# Nanobody variants against ARAD1C25916p

The target is ARAD1C25916p from Saccharomycetales, possibly a single domain of it: MTNDLQYQFSVTVPFETSRQANIALKSLDPDPELKPDQLNKVLSVKGNDLCATFSAVTDRTLRVGVNSFFDNLNLVVECMDQLDTVRG

The starting nanobody, numbered sequentially like the target: QVQLQESGGGLVQAGGSLRLSCTASGRFFLLLVTGWFRQAPGKDREFVAAILWNSGDTDNAGSVKGRFTISRDNAKNTVYLQMNSLKPEDTAVYYCAAGRRLGDYDESEFDYWGQGTQVTVSS

Predicted complex (target, then binder):
């Protein structure tokens, strides 16, 4: 059987350190996907980069998953910026 | 914050060509889509073309399909709009826009906007 998850998206997010990338990984991947036959999300860290790959059965399902990830990514980045500016 | 810098507008005769550029700076890695909108005098701003940051997939408005090509140079964080076979009705202010969401290219889905560059096509 061929891959039914035809709609794919990937992104690489560069951080300053691998520690930051791993903290982001933990923050952005708290739950397993409830419908793995409709949306697959894989996060990993390579060096200082957080890598995210999405595969979905439809374009709409892909869009929802990717948008949710980027909403959370923006929050994580804002939190990291806030902590870096406050701590000495 | 993401800053967008447009260039390349100007005056051109009908049938001519022009290339617009849009360079992103700041947290551009948070962007999913970059595209172009245009606004003619007295009209609403309308979608022209978009490109996805990672895949390079493109989409064009029907009115410019076959004449305009959007592309990206990842090394320069720059998006280009190549406009060929220009017509007087293409006269407008062209805006570079970028968003953090995948959608249907509705104006509200774009979080960052350039200041616009004028394109004037004379007959």
């Amino acid at each position: 059987m061929t891959n039914d998850l035809q709609y794919q998206f990937s992104v690489t997010v560069p951080f300053e350190t691998s520690r930051q990338a791993n903290i982001a990984l933990k923050s952005l991947d708290p739950d397993p996907e409830l419908k793995p036959d409709q949306l697959n999300k894989v996060l990993s860290v390579k060096g200082n980069d957080l890598c995210a790959t999405f595969s979905a059965v439809t374009d709409r399902t892909l869009r929802v998953g990717v948008n949710s990830f980027f909403d959370n990514l923006n929050l994580v980045v804002e939190c990291m910026d806030q902590l870096d500016t406050v701590r000495g | 914050q993401v800053q967008l810098q447009e260039s390349g507008g100007g005056l051109v005769q009908a049938g001519g060509s022009l290339r617009l550029s849009c360079t992103a700076s700041g947290r551009f890695f948070l962007l999913l889509v970059t595209g172009w909108f245009r606004q003619a005098p007295g009209k609403d701003r309308e979608f022209v073309a978009a490109i996805l940051w990672n895949s390079g997939d493109t989409d064009n408005a029907g009115s410019v399909k076959g004449r305009f090509t959007i592309s990206r140079d990842n090394a320069k964080n720059t998006v280009y709009l190549q406009m060929n076979s220009l017509k007087p009705e293409d006269t407008a202010v062209y805006y570079c826009a970028a968003g953090r969401r995948l959608g249907d290219y509705d104006e509200s889905e774009f979080d960052y906007w350039g200041q616009g560059t004028q394109v004037t096509v004379s007959s």

All structures and binding outcomes here are computed predictions, not experimental measurements.

## G103S

The first template is the starting nanobody, which cannot be placed reliably on the target, so its residues have no assignable contacts. This variant replaces G103 in CDR3 with serine. It is predicted to bind about as well as the template, which stays. S103 only grazes target R63, apparently too little to matter.

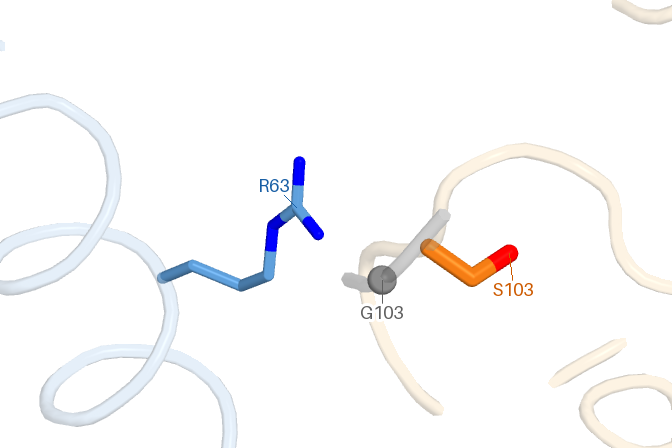
G103S with target R63; close-ups show old side chains in gray, new ones in orange and target residues in blue. In every panel, a dashed line is a polar contact in that particular model; a bond that most other predictions lack is treated as absent in the text.

## G103Y+D104Q

These CDR3 replacements add a ring and remove a negative charge. The predicted grip is looser than before. The variant has no reliable placement either, so contacts cannot explain the loss.

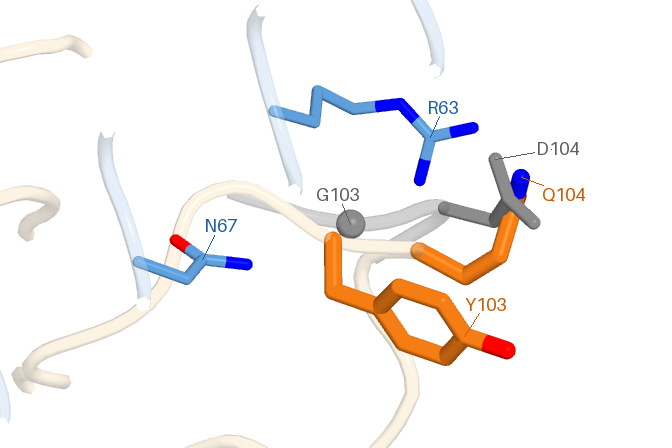
G103Y+D104Q with target R63 and N67.

## R27H+R100W+D104W

Three charged residues are replaced, R27 in CDR1 and R100 and D104 in CDR3. The binder is predicted to underperform the template. Its position remains uncertain; two added tryptophans do not by themselves make an interface.

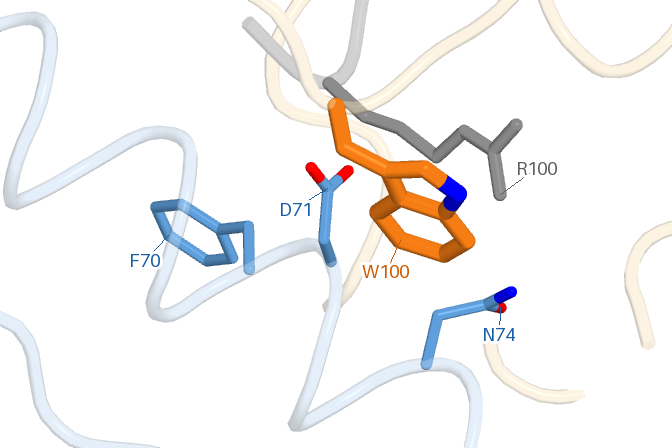
R100W with target F70, D71 and N74.

## N54Y+L102E

N54 in CDR2 becomes aromatic, and L102 in CDR3 becomes acidic. The modelled grip loosens. Without a dependable complex, neither replacement can be singled out.

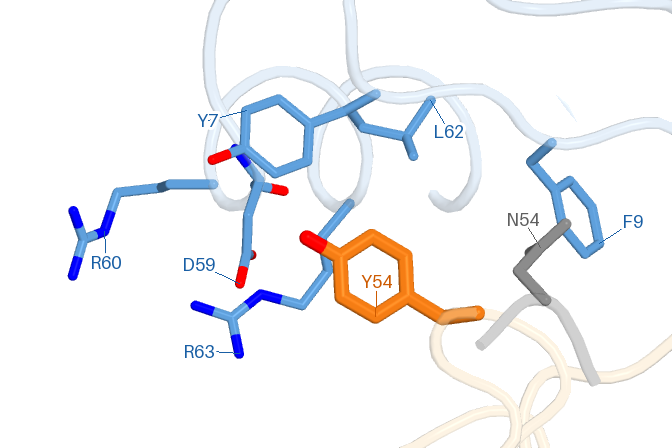
N54Y with target Y7, F9, D59, R60, L62 and R63, the old binder superposed on the new pose.

## N54M+L102H

The same positions take a flexible methionine and a polar histidine. This variant is predicted to be a worse binder than the template, with no trustworthy contacts to say why.

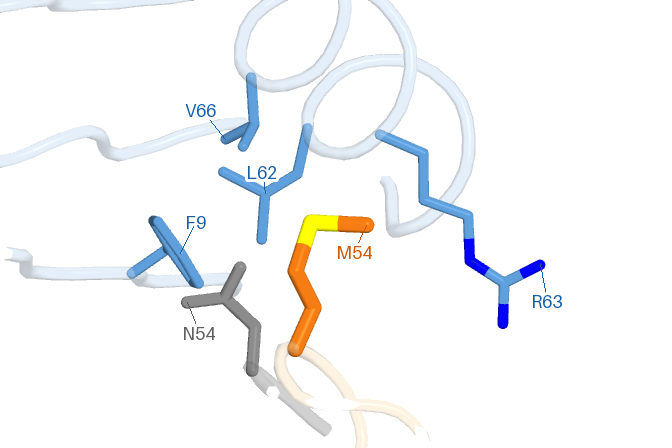
N54M with target F9, L62, R63 and V66, the old binder superposed on the new pose.

## N54D+L102F

Here N54 becomes its acidic counterpart and L102 a larger hydrophobe. The predicted grip is looser, and the placement unresolved. All three losing pairs remove N54, which may be their common problem, though each also changes L102.

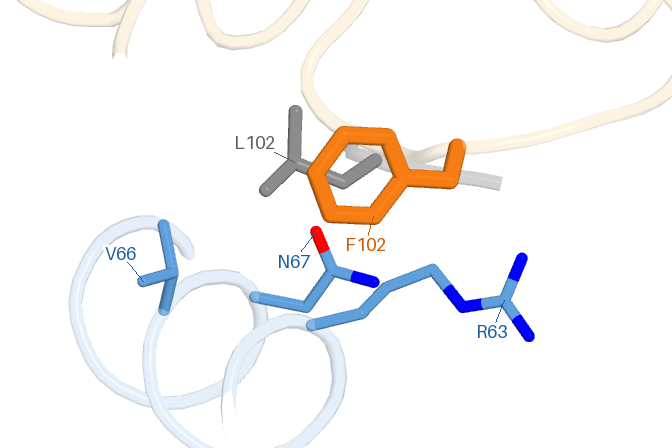
L102F with target R63, V66 and N67.

## L102M+G103S

CDR3 keeps a hydrophobic side chain at 102 and takes serine at 103. The binder is predicted to roughly match the template, which is retained. These mild replacements leave the binding mode undefined.

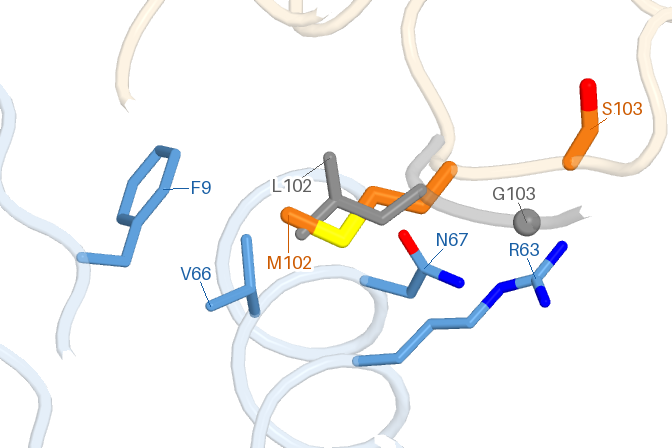
L102M+G103S with target F9, R63, V66 and N67.

## F29A+L32V

Two hydrophobic CDR1 side chains are trimmed. The modelled grip is essentially unchanged, and the starting sequence remains the template. With neither design reliably docked, this says little about what these positions need.

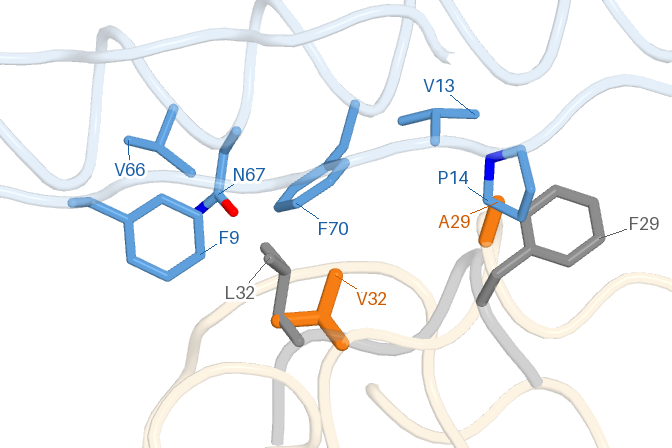
F29A+L32V with target F9, V13, P14, V66, N67 and F70.

## F28T+W53Y+R100K

Each loop receives one replacement: F28 in CDR1, W53 in CDR2 and R100 in CDR3, none with a defined partner so far. The variant is predicted to be a better binder and becomes the template.

There is now an interface to read. K100 lies against target N74 and hydrogen-bonds to it, while T28 and Y53 make no consistent contact. The new bond may help, as may the loss of two bulky rings, but the three effects cannot be separated.

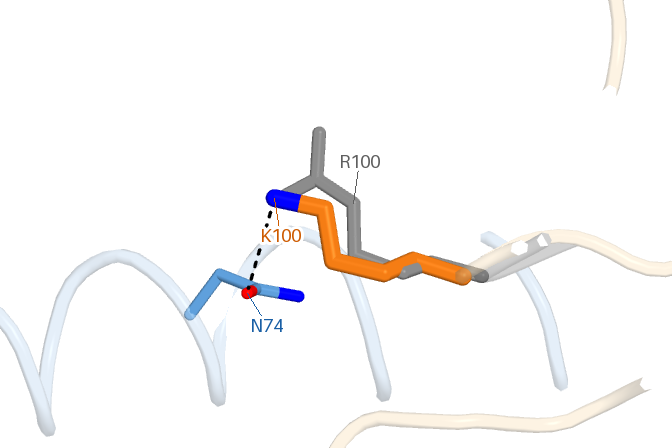
R100K with target N74.

## L102W

In the new template, L102 of CDR3 rests against target R63 and V66, with a backbone hydrogen bond to N67. With tryptophan there, the predicted grip is tighter, and the replacement is carried forward.

W102 keeps those interactions and also reaches target L62. The broad indole probably covers more of the nonpolar helical surface formed by L62, V66 and the aliphatic stem of R63. Contacts appear elsewhere too: binder L30 with target V77, L52 with F9, and Y53 with V11. This single replacement therefore seems to seat CDR1 and CDR2 better as well.

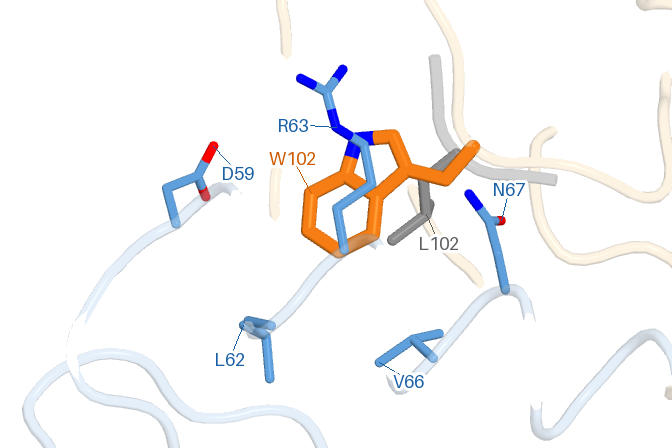
L102W with target D59, L62, R63, V66 and N67.

## L30P+D57R

Binder L30 in CDR1 contacts target L73, N74 and V77, while D57 in CDR2 just brushes Q8. With both replaced, the binder is predicted to outbind the template, and takes over that role.

P30 retains L73 and makes a backbone hydrogen bond to N74. R57 forms a salt bridge with target D59, a carboxylate that an aspartate would tend to repel. Meanwhile, binder R27 loses target V77, F29 loses V13, and R101 loses N67. The new polar interactions plausibly outweigh the lost packing, but neither replacement is tested alone.

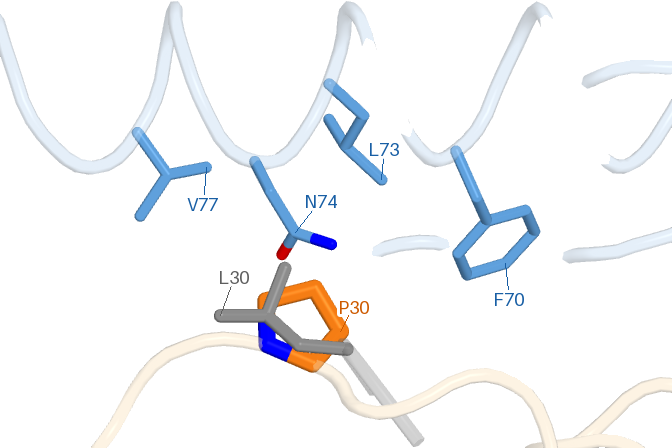
L30P with target F70, L73, N74 and V77.

## L32Q+W102E+G103A

Binder L32 lies against target V66 and F70. W102 by now covers F9, L62, R63 and V66 and bonds through the backbone to N67, while G103 makes a backbone hydrogen bond to R63. The three replacements greatly loosen the modelled grip, and the template stays.

The variant can no longer be docked reliably. Putting an amide and a carboxylate onto a largely nonpolar patch is the likely cost, although alanine could also disturb the loop at 103.

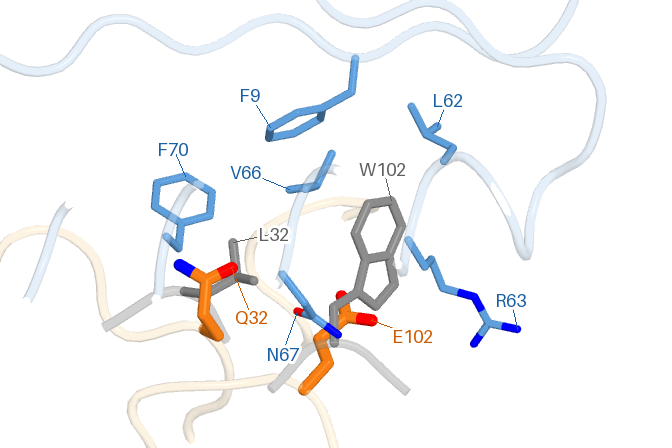
L32Q and W102E with target F9, L62, R63, V66, N67 and F70.

## F29H+N54L

F29 in CDR1 touches target V77. N54 in CDR2 sits against target T12 and hydrogen-bonds to its backbone. The variant is predicted to be a far worse binder than the template.

No dependable binding mode survives. Leucine is close to asparagine in size but lacks its hydrogen-bonding amide, and histidine is a more polar neighbor for valine. Either could contribute.

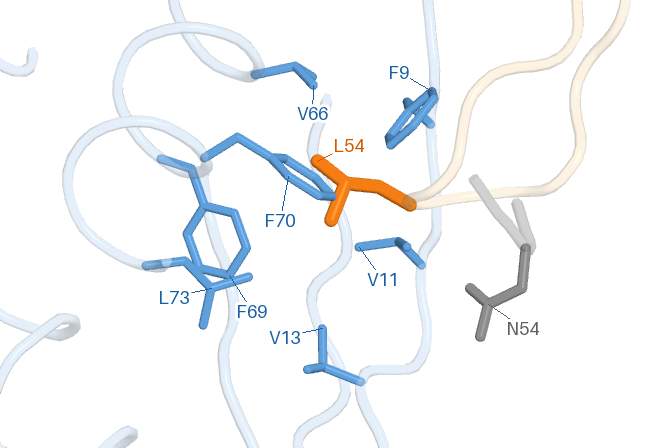
N54L with target F9, V11, V13, V66, F69, F70 and L73, the variant superposed on the template's pose.

## Y53V

Y53 in CDR2 spans V11 and V13 on the target's strand and F70 on its helix. With valine there, the predicted grip is much looser.

V53 makes only glancing contact with V11 and F70 and misses V13. It is presumably too short to fill the space between strand and helix. Size is probably not everything, since the starting design has tryptophan here and no defined interface.

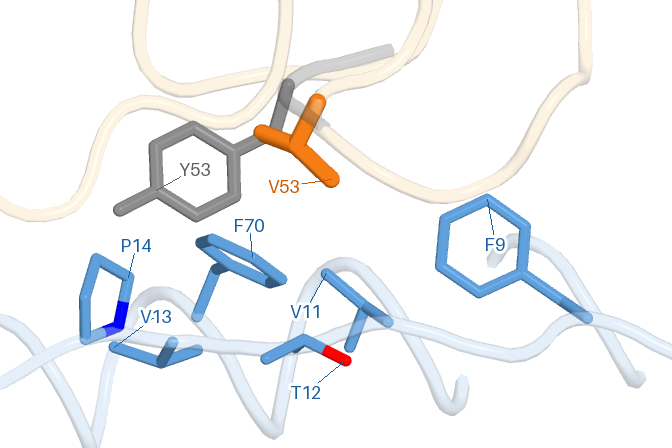
Y53V with target F9, V11, T12, V13, P14 and F70.

## N54F

This time N54, the partner of the target's T12 backbone, is replaced alone. The binder is predicted to fall far short of the template.

Its placement becomes uncertain, and here position 54 alone is responsible. A strand's exposed backbone favors hydrogen-bonding partners, and a phenyl ring offers bulk instead. The earlier losses with tyrosine, methionine, aspartate and leucine, though confounded, fit a need for a small, neutral amide.

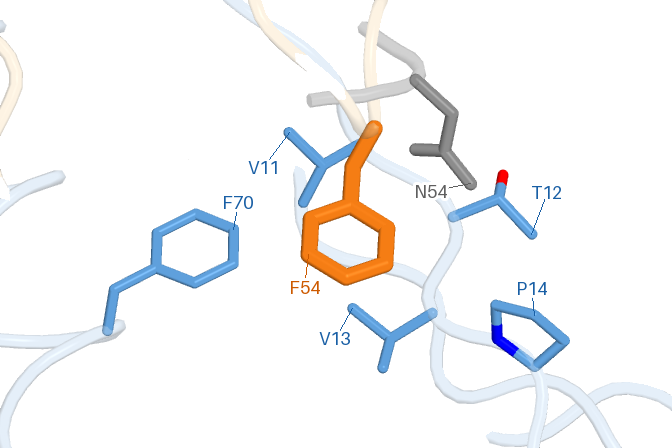
N54F with target V11, T12, V13, P14 and F70.

## L32F+N54L+R101K

Binder L32 contacts target V66 and F70, N54 bonds to T12, and R101 in CDR3 lightly touches N67. Replacing all three sharply weakens the modelled grip.

The complex is again poorly defined. Losing N54 might be enough, so this is no clean test of a ring at 32 or lysine at 101.

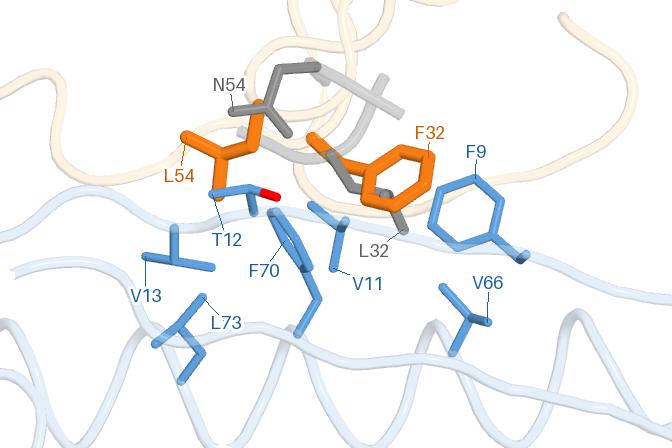
L32F and N54L with target F9, V11, T12, V13, V66, F70 and L73.

## L52Y

L52 in CDR2 leans on target F9. The tyrosine variant is predicted to be a much worse binder than the template.

It has no reliable placement, so the reason is inferred. Binder S55 and W102 also touch F9, and there may be no room for a longer, rigid side chain with a hydroxyl to satisfy.

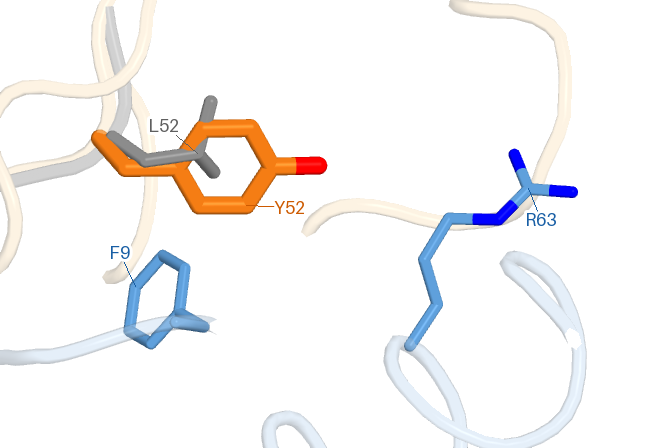
L52Y with target F9 and R63, the variant superposed on the template's pose.

## L32I+S55K

Binder L32 meets target V66 and F70, and S55 in CDR2 nestles against F9 and V11. The predicted grip is far looser than the template's.

I32 keeps F70 but loses V66, and K55 has no consistent partner. A long, charged lysine seems ill suited to serine's nonpolar niche, though isoleucine's different branching may share the blame.

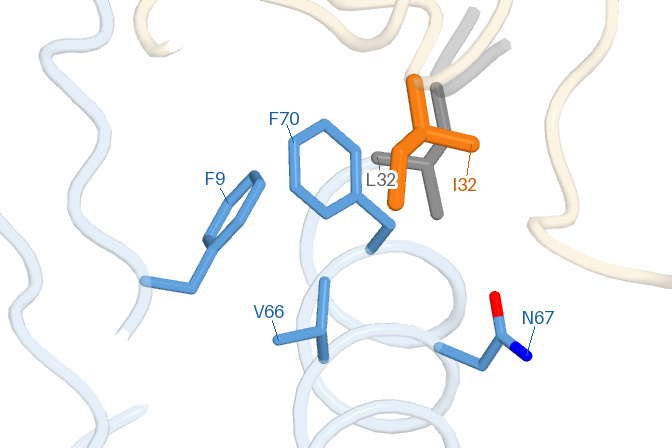
L32I with target F9, V66, N67 and F70.

## P30I+G99S

P30 in CDR1 touches target L73 and makes a backbone hydrogen bond to N74; G99 in CDR3 has no lasting contact. The binder is predicted to outbind the template, and both replacements are kept.

I30 preserves proline's interactions and adds target F70, probably filling that hydrophobic surface more fully. Binder T28 now reaches target D81, F29 meets N74, and R101 regains N67. S99 still has no steady partner, but could act through loop shape, so isoleucine cannot take sole credit.

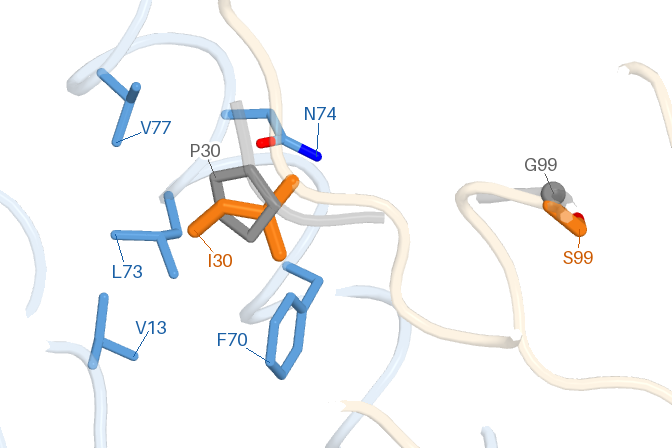
P30I+G99S with target V13, F70, L73, N74 and V77.

## The final design

The best design overall carries F28T+L30I+W53Y+D57R+G99S+R100K+L102W. It is predicted to bind far better than the start, through a confidently modelled interface.

Its sequence: QVQLQESGGGLVQAGGSLRLSCTASGRTFILLVTGWFRQAPGKDREFVAAILYNSGRTDNAGSVKGRFTISRDNAKNTVYLQMNSLKPEDTAVYYCAASKRWGDYDESEFDYWGQGTQVTVSS

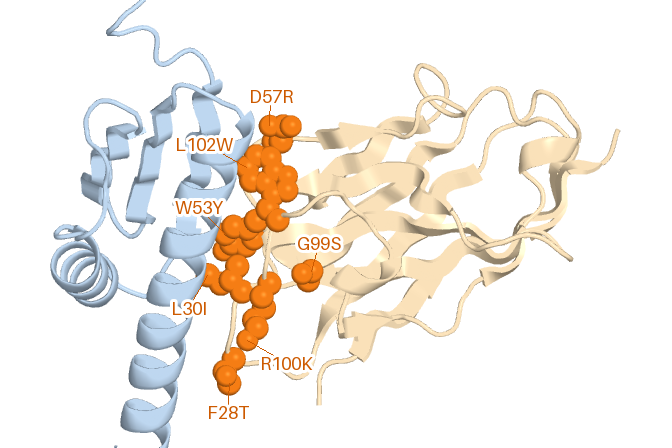
The final complex, with the target in pale blue, the binder in pale orange and side chains that differ from the start as orange spheres.

## What the target wants from a binder

The predictions favor hydrophobic coverage where the target's strand (F9, V11, V13) meets its helix (L62, V66, F70, L73). The best-supported choices are tryptophan at binder position 102, covering F9, L62, R63 and V66, and tyrosine at 53, bridging V11, V13 and F70. Leucine suits 52, against F9. On less direct evidence, aliphatic side chains suit 30 and 32, beside F70, and a small residue suits 55.

Hydrogen bonds appear to set the register, above all from binder N54 to the backbone of target T12. Backbone bonds also link binder 30 to N74, 102 to N67 and 103 to R63. In the final model, binder R101 forms a salt bridge with target D71, and D104 with R63, though neither is tested alone. The earlier R57–D59 and K100–N74 bonds do not persist, and R57 instead lies against F9.

The predictions argue against replacing N54, shortening Y53 to valine or enlarging L52 to tyrosine. More tentatively, they disfavor polar or charged replacements at 32, 55 and 102, where the target offers mostly nonpolar surface.